# Designing a nanobody against a CheY-like chemotaxis protein

Target, a CheY-like chemotaxis protein from Alphaproteobacteria: MIVEDQAILAMELEMVLGDAGYRVVGCAMDQASAFAIAEREAPELALVDVNLLDGLTGPDLAARLVQDSGIAVIFLTANPEQIPDGYAGALGAVSKPFDEQTIQDAVAFAARFRSTGRVGEVPRRLRPAPWLATLGRADI

Starting nanobody, numbered sequentially along its chain: QVQLVESGGGLVQAEGSLRLSCLVSGDNFVAFPVGWYRQAPGKQREFVARINIPGEITYADSVRGRFTISKDNSKKTLYLQMGSLQPEDTAVYYCRLVKRRPYWGQGTQVTVSS

Predicted starting complex, target first:
Amino acid sequence: MIVEDQAILAMELEMVLGDAGYRVVGCAMDQASAFAIAEREAPELALVDVNLLDGLTGPDLAARLVQDSGIAVIFLTANPEQIPDGYAGALGAVSKPFDEQTIQDAVAFAARFRSTGRVGEVPRRLRPAPWLATLGRADI
Amino acid sequence: QVQLVESGGGLVQAEGSLRLSCLVSGDNFVAFPVGWYRQAPGKQREFVARINIPGEITYADSVRGRFTISKDNSKKTLYLQMGSLQPEDTAVYYCRLVKRRPYWGQGTQVTVSS
């Protein structure tokens, strides 16, 4: 799922993910549409812009997607400092502007974490959520 | 397929304690929200406690201070330590894991006698 209020960027993300063999089940511009897609399509992953049409609502949306639906979230942002310290349960963030490889690497990281429960190697341009560093200590 | 198996239920006197366990098999445990719910006869299933993805713990107000949720990732096991049990805690207790949709165990009966 893509949650992005800039329609051209949402179309570019859909193309990049489709070309990499991912199925984009929907694109949302706001919270209500994102929740509707989550219920209807049951996506595994969401790319969520921190800033949406109604302001800095991406983090609240991410928290609900993670807790209520078990969806892995990667933030998209020009300003990573606007992300709450806990990343709202998201796995990490990708800075705008980004290239195709950065998005593909971030999505592959999220998919690997969902399937294995292990962090593994963090992609160079992915900012990992701080809570990922504590998982190894929690497993000890 | 994800499978959830609860254990540790039974009959206990008021003010007693029990420890419930939920073994998760067929998938990883770390990447998904996990929690405990309960259903008393003739009532809707209600939230008891959960551990979210960052590891944050939330309790229902009715159990706060009496119940403790924990997990062991290496054993893929979720726990509920129940203390100061009251007759209103009588219910079937369900383990829940959310992976795109909720997965439930079959439940374990807890009965608190006065």

All the structures and outcomes here are model predictions, and none comes from an experiment.

## Step 1: N28W + P33L + R96S

What happens when CDR1 takes on tryptophan and leucine while CDR3 gives up an arginine? The variant is a poorer predicted binder. Originally, the binder's Asn28 hydrogen-bonds to the backbone of target Arg114, Pro33 rests against target Gln67 and Gly70, and Arg96 has no steady partner. The variant cannot be placed reliably, and no single change can be blamed.

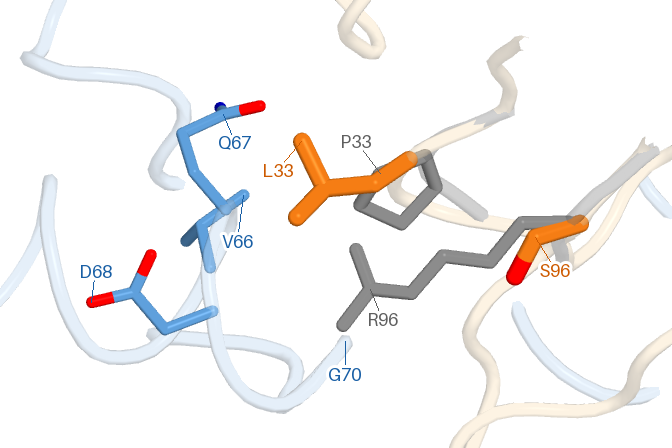
P33L and R96S, laid onto the earlier pose near target Gln67, Asp68 and Gly70, with old side chains gray, new ones orange and target residues blue. The close-ups each come from a single predicted structure, whose polar contacts are dashed; the text follows the consensus of the predictions, so the two can differ.

## Step 2: N28S + V30T + V98T

How do small hydroxyl side chains fare in CDR1 and CDR3? The calculation disfavors them as a set. The binder's Val30 had touched target Leu135, and Val98 target Ser69. Threonine keeps valine's shape but adds polarity, which may suit a leucine neighbor less well, though the pose is too uncertain to tell.

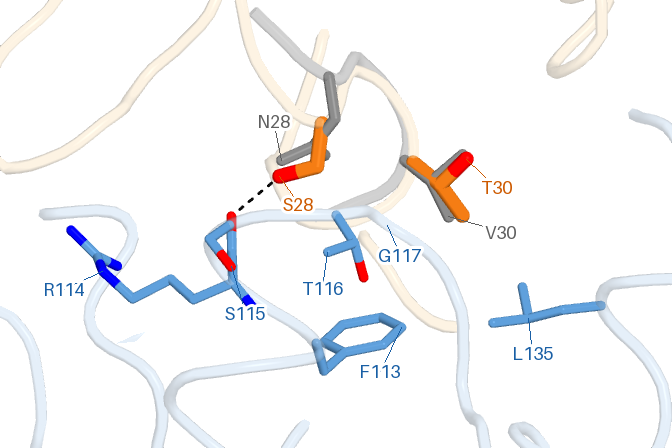
N28S and V30T beside target Arg114, Thr116, Gly117 and Leu135.

## Step 3: V30M

What if binder position 30 stays hydrophobic but grows longer? The modelled interaction gets weaker. No dependable pose emerges, so we can only infer that compact valine fits against target Leu135 better than flexible methionine.

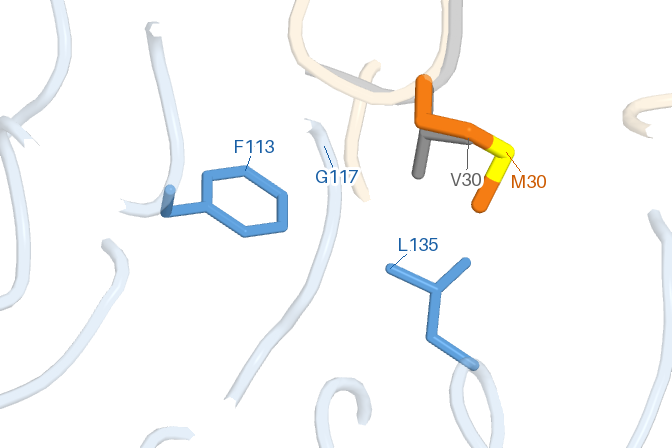
V30M near target Phe113, Gly117 and Leu135.

## Step 4: F32N

Can a small amide replace the aromatic ring in CDR1? This change is predicted to diminish binding. The binder's Phe32 lies against target Arg114, and a ring offers arginine a broad surface that asparagine lacks. That is a plausible cause, although the variant's placement is unresolved.

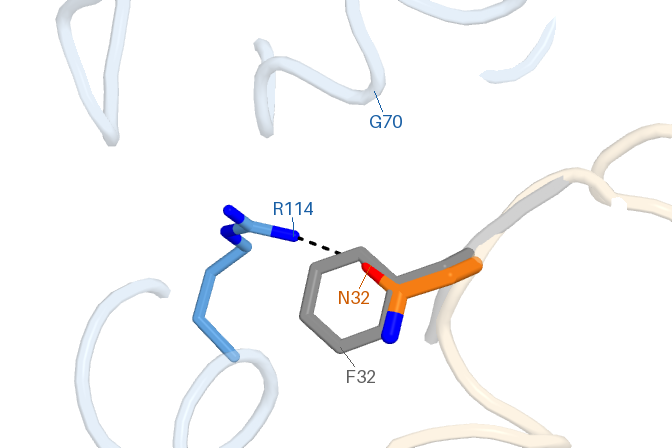
F32N near target Gly70 and Arg114.

## Step 5: I53V + V98A

What comes of trimming a side chain in both CDR2 and CDR3? We get a better predicted binder, which becomes the best design so far. Binder Val53 keeps isoleucine's contacts with target Val66 and Trp131 and adds Phe113, while binder Ala98 still meets target Ser69.

Elsewhere, the binder's Arg96 gains a hydrogen bond to the backbone of target Asp68, and its framework Asn73 lets go of target Asp139. Smaller side chains may let the loops settle differently, but the credit belongs to the pair.

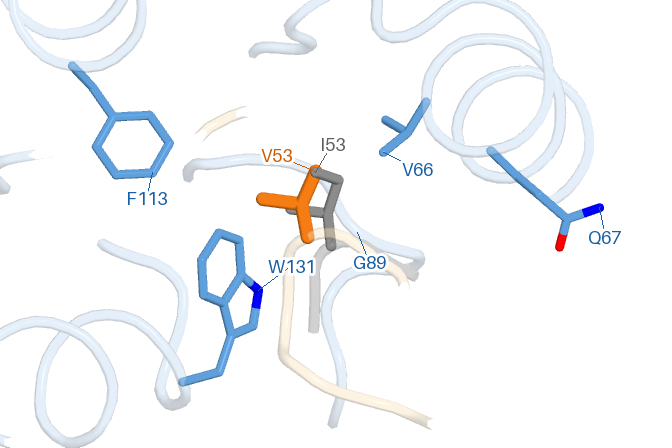
I53V among target Val66, Phe113 and Trp131.

## Step 6: F32Y + A98V

Suppose the CDR1 ring gains a hydroxyl and CDR3 gets its valine back? The modelled interaction weakens relative to step 5. Binder Tyr32 still lies against target Arg114, and Val98 against target Ser69. Other contacts shift, with binder Pro33 leaving target Gly70 and binder Arg50 losing its packing against target Gln67. Either change could be responsible.

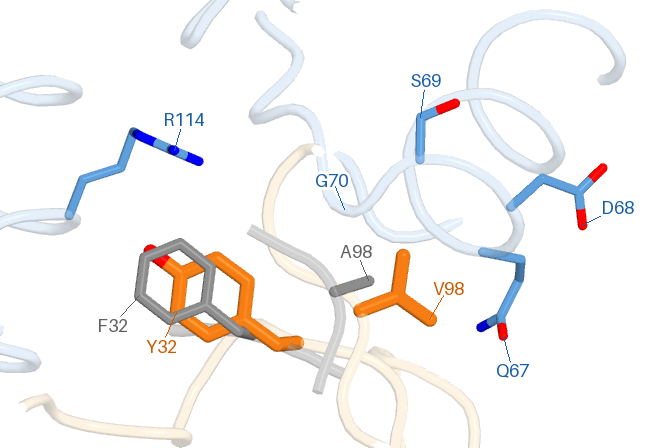
A98V and F32Y near target Ser69, Gly70 and Arg114.

## Step 7: K99G

How does glycine do in place of a CDR3 lysine? It is strongly disfavored by the calculation. The binder's Lys99 only grazes target Ser69, Gly70 and Arg114, so contacts do not explain a loss this large. Glycine may loosen the loop, but there is no trustworthy pose to check.

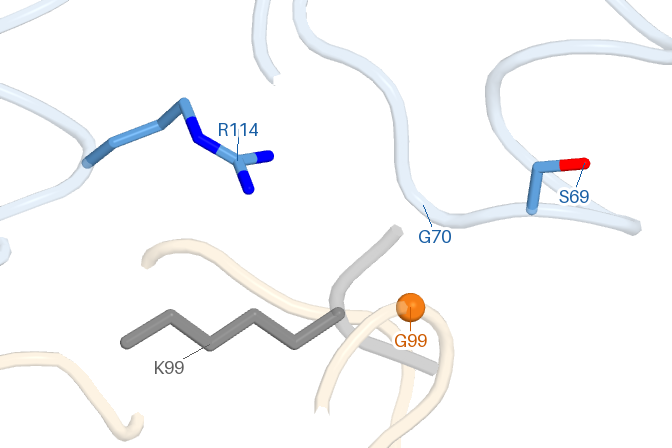
K99G near target Ser69, Gly70 and Arg114.

## Step 8: R50W + V53A

What if one CDR2 residue turns aromatic while another shrinks? The result is a poorer predicted binder. Binder Trp50 touches target Gln67 but lacks the hydrogen bond that arginine made to it. Binder Ala53 reaches only target Trp131, giving up Val66 and Phe113, so it may be too small for this hydrophobic patch.

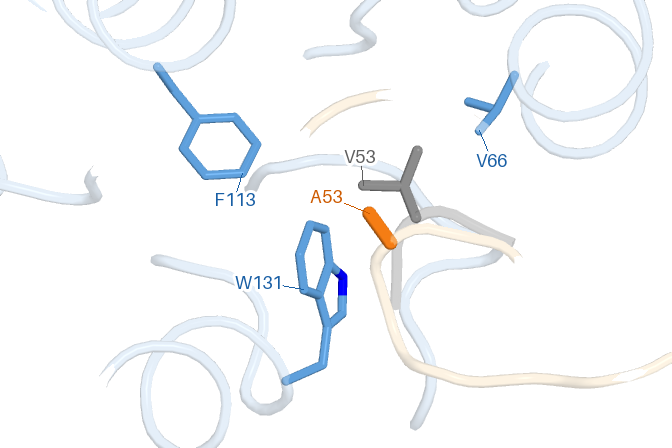
V53A beside target Val66, Phe113 and Trp131.

## Step 9: F32N + P54A + R100G

What follows when each CDR gets a smaller residue? Together the changes are predicted to diminish binding. Binder Asn32 hardly reaches target Arg114, and Ala54 keeps target Trp131 but loses proline's contact with Gly89. Binder Gly100 hydrogen-bonds through its backbone to target Ser69 and Gly70, yet gives up arginine's contacts with the target loop of Ala42, Pro43 and Glu44. The lost packing probably outweighs the new backbone bonding.

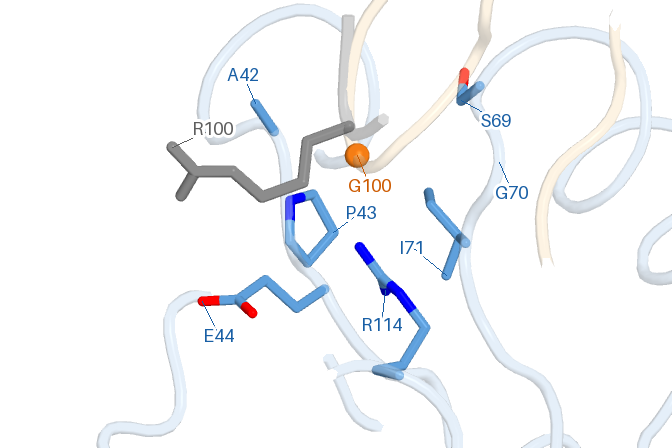
R100G near target Ala42, Pro43, Glu44, Ser69 and Gly70.

## Step 10: P33M

Can methionine stand in for the CDR1 proline? The modelled interaction gets weaker. Binder Met33 keeps target Gln67 and trades Gly70 for Asp68. Farther off, binder Val53 leaves target Val66, and binder Arg100 loses its backbone hydrogen bond to target Ser69 and sits near the like-charged target Arg23. Proline's compact, rigid ring may help seat the whole interface.

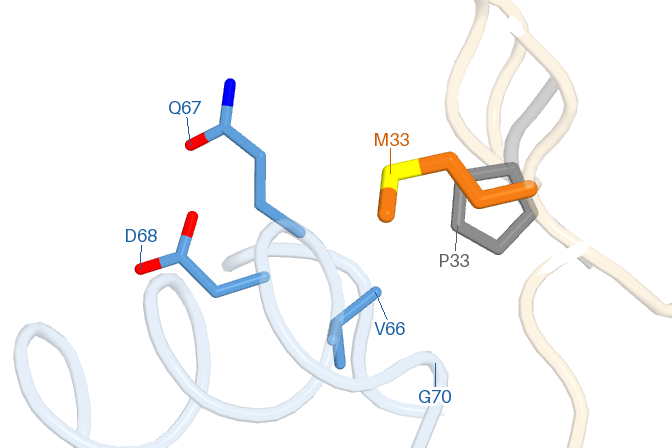
P33M near target Gln67, Asp68 and Gly70.

## Step 11: A31L

What does a larger hydrophobic residue do at binder position 31? The calculation disfavors it. Leucine keeps alanine's contacts with target Phe113 and Arg114, adds Gly117 and makes a backbone hydrogen bond to Arg114. However, binder Asn28 loses its own bond to that residue, and binder Val30 leaves target Leu135. The extra bulk seems to displace its CDR1 neighbors.

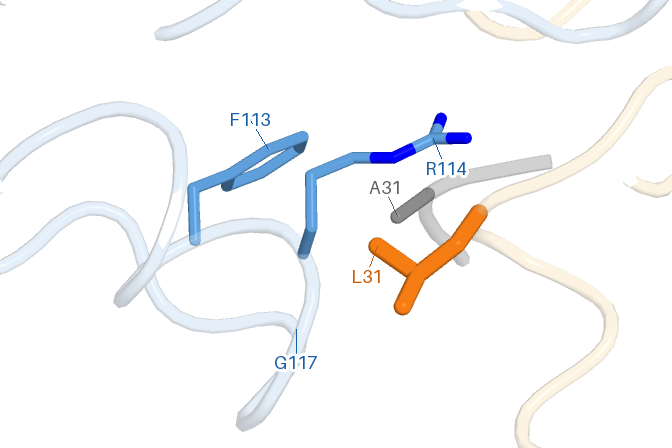
A31L against target Phe113, Arg114 and Gly117.

## Step 12: R50L + P54I

How does CDR2 fare with two branched hydrophobic residues? This pair makes a poorer predicted binder. Binder Leu50 touches target Gln67, but its side chain cannot hydrogen-bond as arginine did. Binder Ile54 keeps target Trp131 and loses Gly89, while Val53 swaps target Phe113 for Gly89. Both the missing polar bond and the altered loop could contribute.

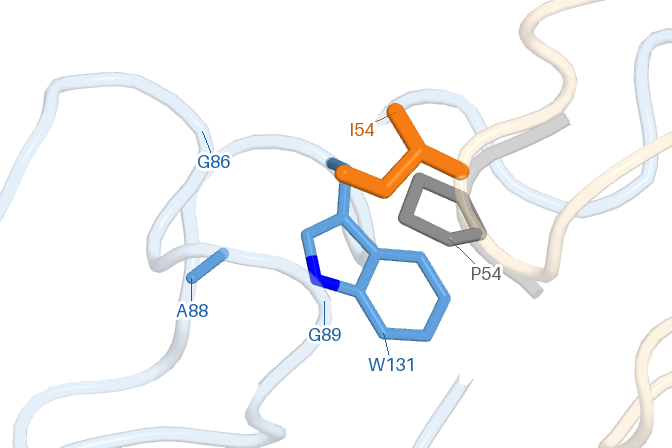
P54I near target Gly89 and Trp131.

## Step 13: R100N

What if a CDR3 arginine becomes a short, neutral amide? The change is predicted to boost binding, and it joins the best design so far. Like arginine, binder Asn100 touches target Ala42 and Glu44 and pairs backbone to backbone with Ser69. It also hydrogen-bonds to the backbone of target Ala42 and to target Arg114. An amide can both donate and accept hydrogen bonds, which likely lets it bridge these partners.

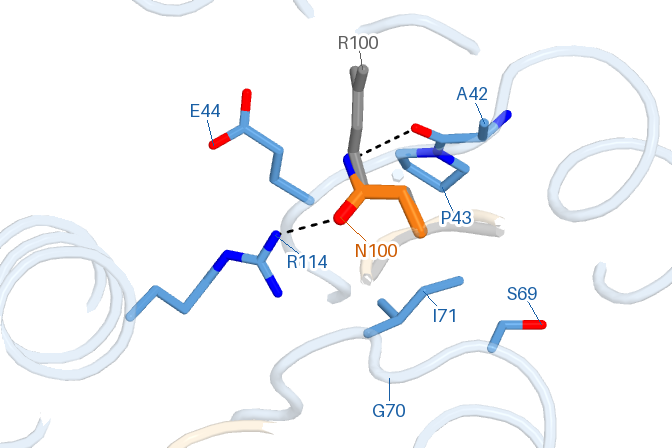
R100N among target Ala42, Glu44, Ser69 and Arg114.

## Step 14: N52E + V53W + K99R

What happens with glutamate and tryptophan in CDR2, plus arginine in CDR3? The modelled interaction gets much weaker than in step 13. Binder Glu52 turns a faint contact with target Gln67 into a hydrogen bond. Binder Trp53 keeps valine's partners, spreads onto target Ile71, Ala72 and Gly89, and hydrogen-bonds to the Gly89 backbone.

But binder Arg99 brings positive charge close to target Arg114, and the binder's CDR1 loses contacts with target Thr116, Arg114 and Gln67. Repulsion or crowding may outweigh the gains.

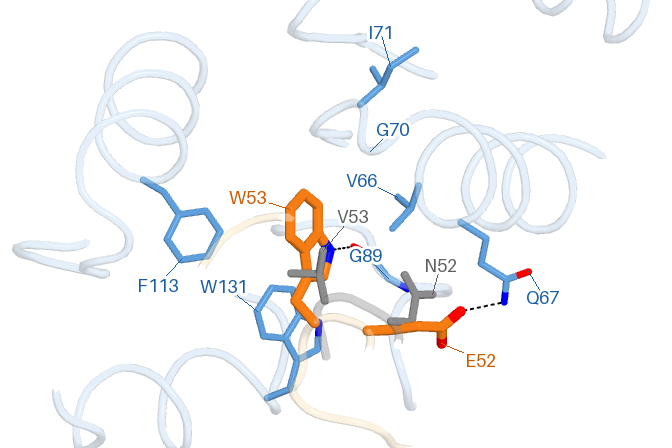
V53W and N52E near target Val66, Gln67, Ile71, Gly89, Phe113 and Trp131.

## Step 15: P33R + P54Q + A98V

What if two prolines turn polar and valine returns to CDR3? The variant is a far poorer predicted binder. Binder Arg33 forms a salt bridge with target Asp68, Gln54 hydrogen-bonds to target Gln67, and Val98 still meets target Ser69. Yet the pose shifts, pulling binder Arg50 off target Gln67 and binder Val53 off target Phe113. The new polar links apparently cost too much of the existing fit.

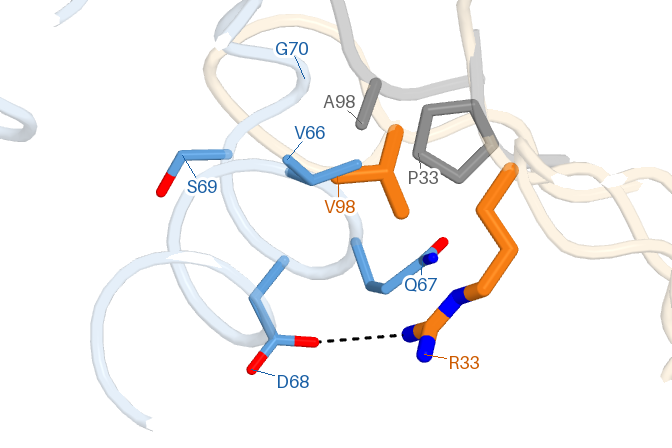
P33R and A98V near target Gln67, Asp68 and Ser69.

## Step 16: N28S + F32Y + E56D

How do serine and tyrosine in CDR1 combine with aspartate in CDR2? The calculation favors the trio, and it is carried forward. Binder Ser28 gives up asparagine's hydrogen bond to the backbone of target Arg114, but binder Tyr32 now bonds to that backbone while still lying against the residue. Binder Asp56, like the glutamate before it, has no steady partner, and Val53 loses target Phe113.

N28S and F32Y each appeared earlier in a disfavored combination. The handover at target Arg114 may explain why they work together, though no change is isolated here.

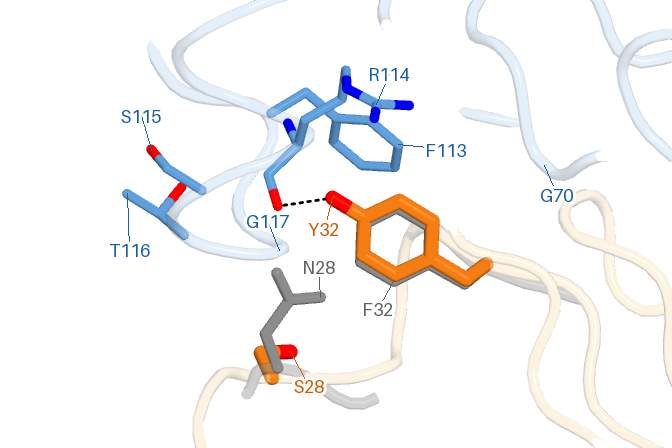
N28S and F32Y beside target Arg114, Thr116 and Gly117.

## Step 17: N100R

In this new setting, what does arginine do at binder position 100? It is predicted to diminish binding. It retains the contacts with target Ala42, Pro43 and Glu44 and the backbone pairing with Ser69, but loses asparagine's hydrogen bonds to Ala42 and Arg114. This mirrors step 13, supporting the inference that the amide's bridge matters.

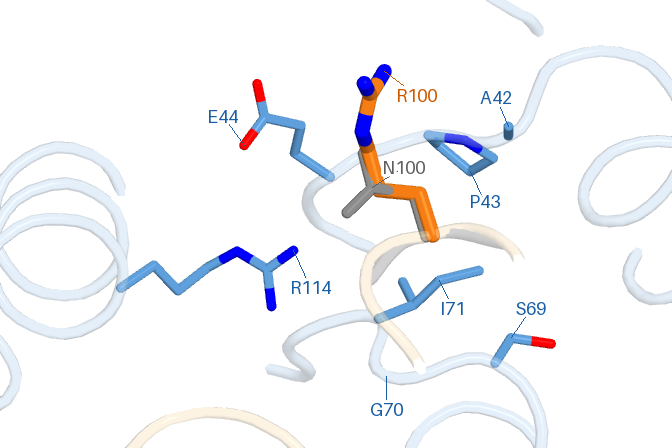
N100R near target Ala42, Pro43, Glu44, Ser69 and Arg114.

## What this target wants from a binder

The best design overall comes from step 16 and carries N28S + F32Y + I53V + E56D + V98A + R100N. It is a far better predicted binder than the start, although its modelled interface is only moderately confident.

Its sequence: QVQLVESGGGLVQAEGSLRLSCLVSGDSFVAYPVGWYRQAPGKQREFVARINVPGDITYADSVRGRFTISKDNSKKTLYLQMGSLQPEDTAVYYCRLAKNRPYWGQGTQVTVSS

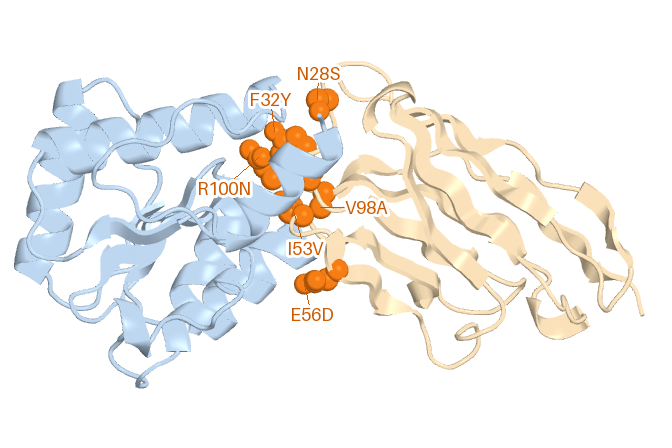
The final complex, with the target pale blue, the binder pale orange and side chains that differ from the start as orange spheres.

Around target Arg114, the predictions favor an aromatic ring at binder position 32 and a neutral amide at 100 that also reaches target Ala42. The asparagine has the clearest support, having been tested alone in both directions. Nearby, they favor compact binder residues: Val30 against target Leu135 and Ala31 against target Phe113.

Along target Gln67 to Gly70, the favored design keeps the binder's rigid Pro33, hydrogen-bonding Arg50 and Arg96, and small Ala98. At target Val66 and Trp131 it places a medium-sized hydrophobic residue, binder Val53, with Pro54 alongside. Apart from Pro33, these choices rest on combined changes.

The predictions argue against longer side chains at binder positions 30, 31 and 33, against losing the ring at 32, and against glycine at 99. More tentatively, they discourage crowding target Arg114 with arginine. Above all, they disfavor new contacts that come at the expense of the fit across the other loops.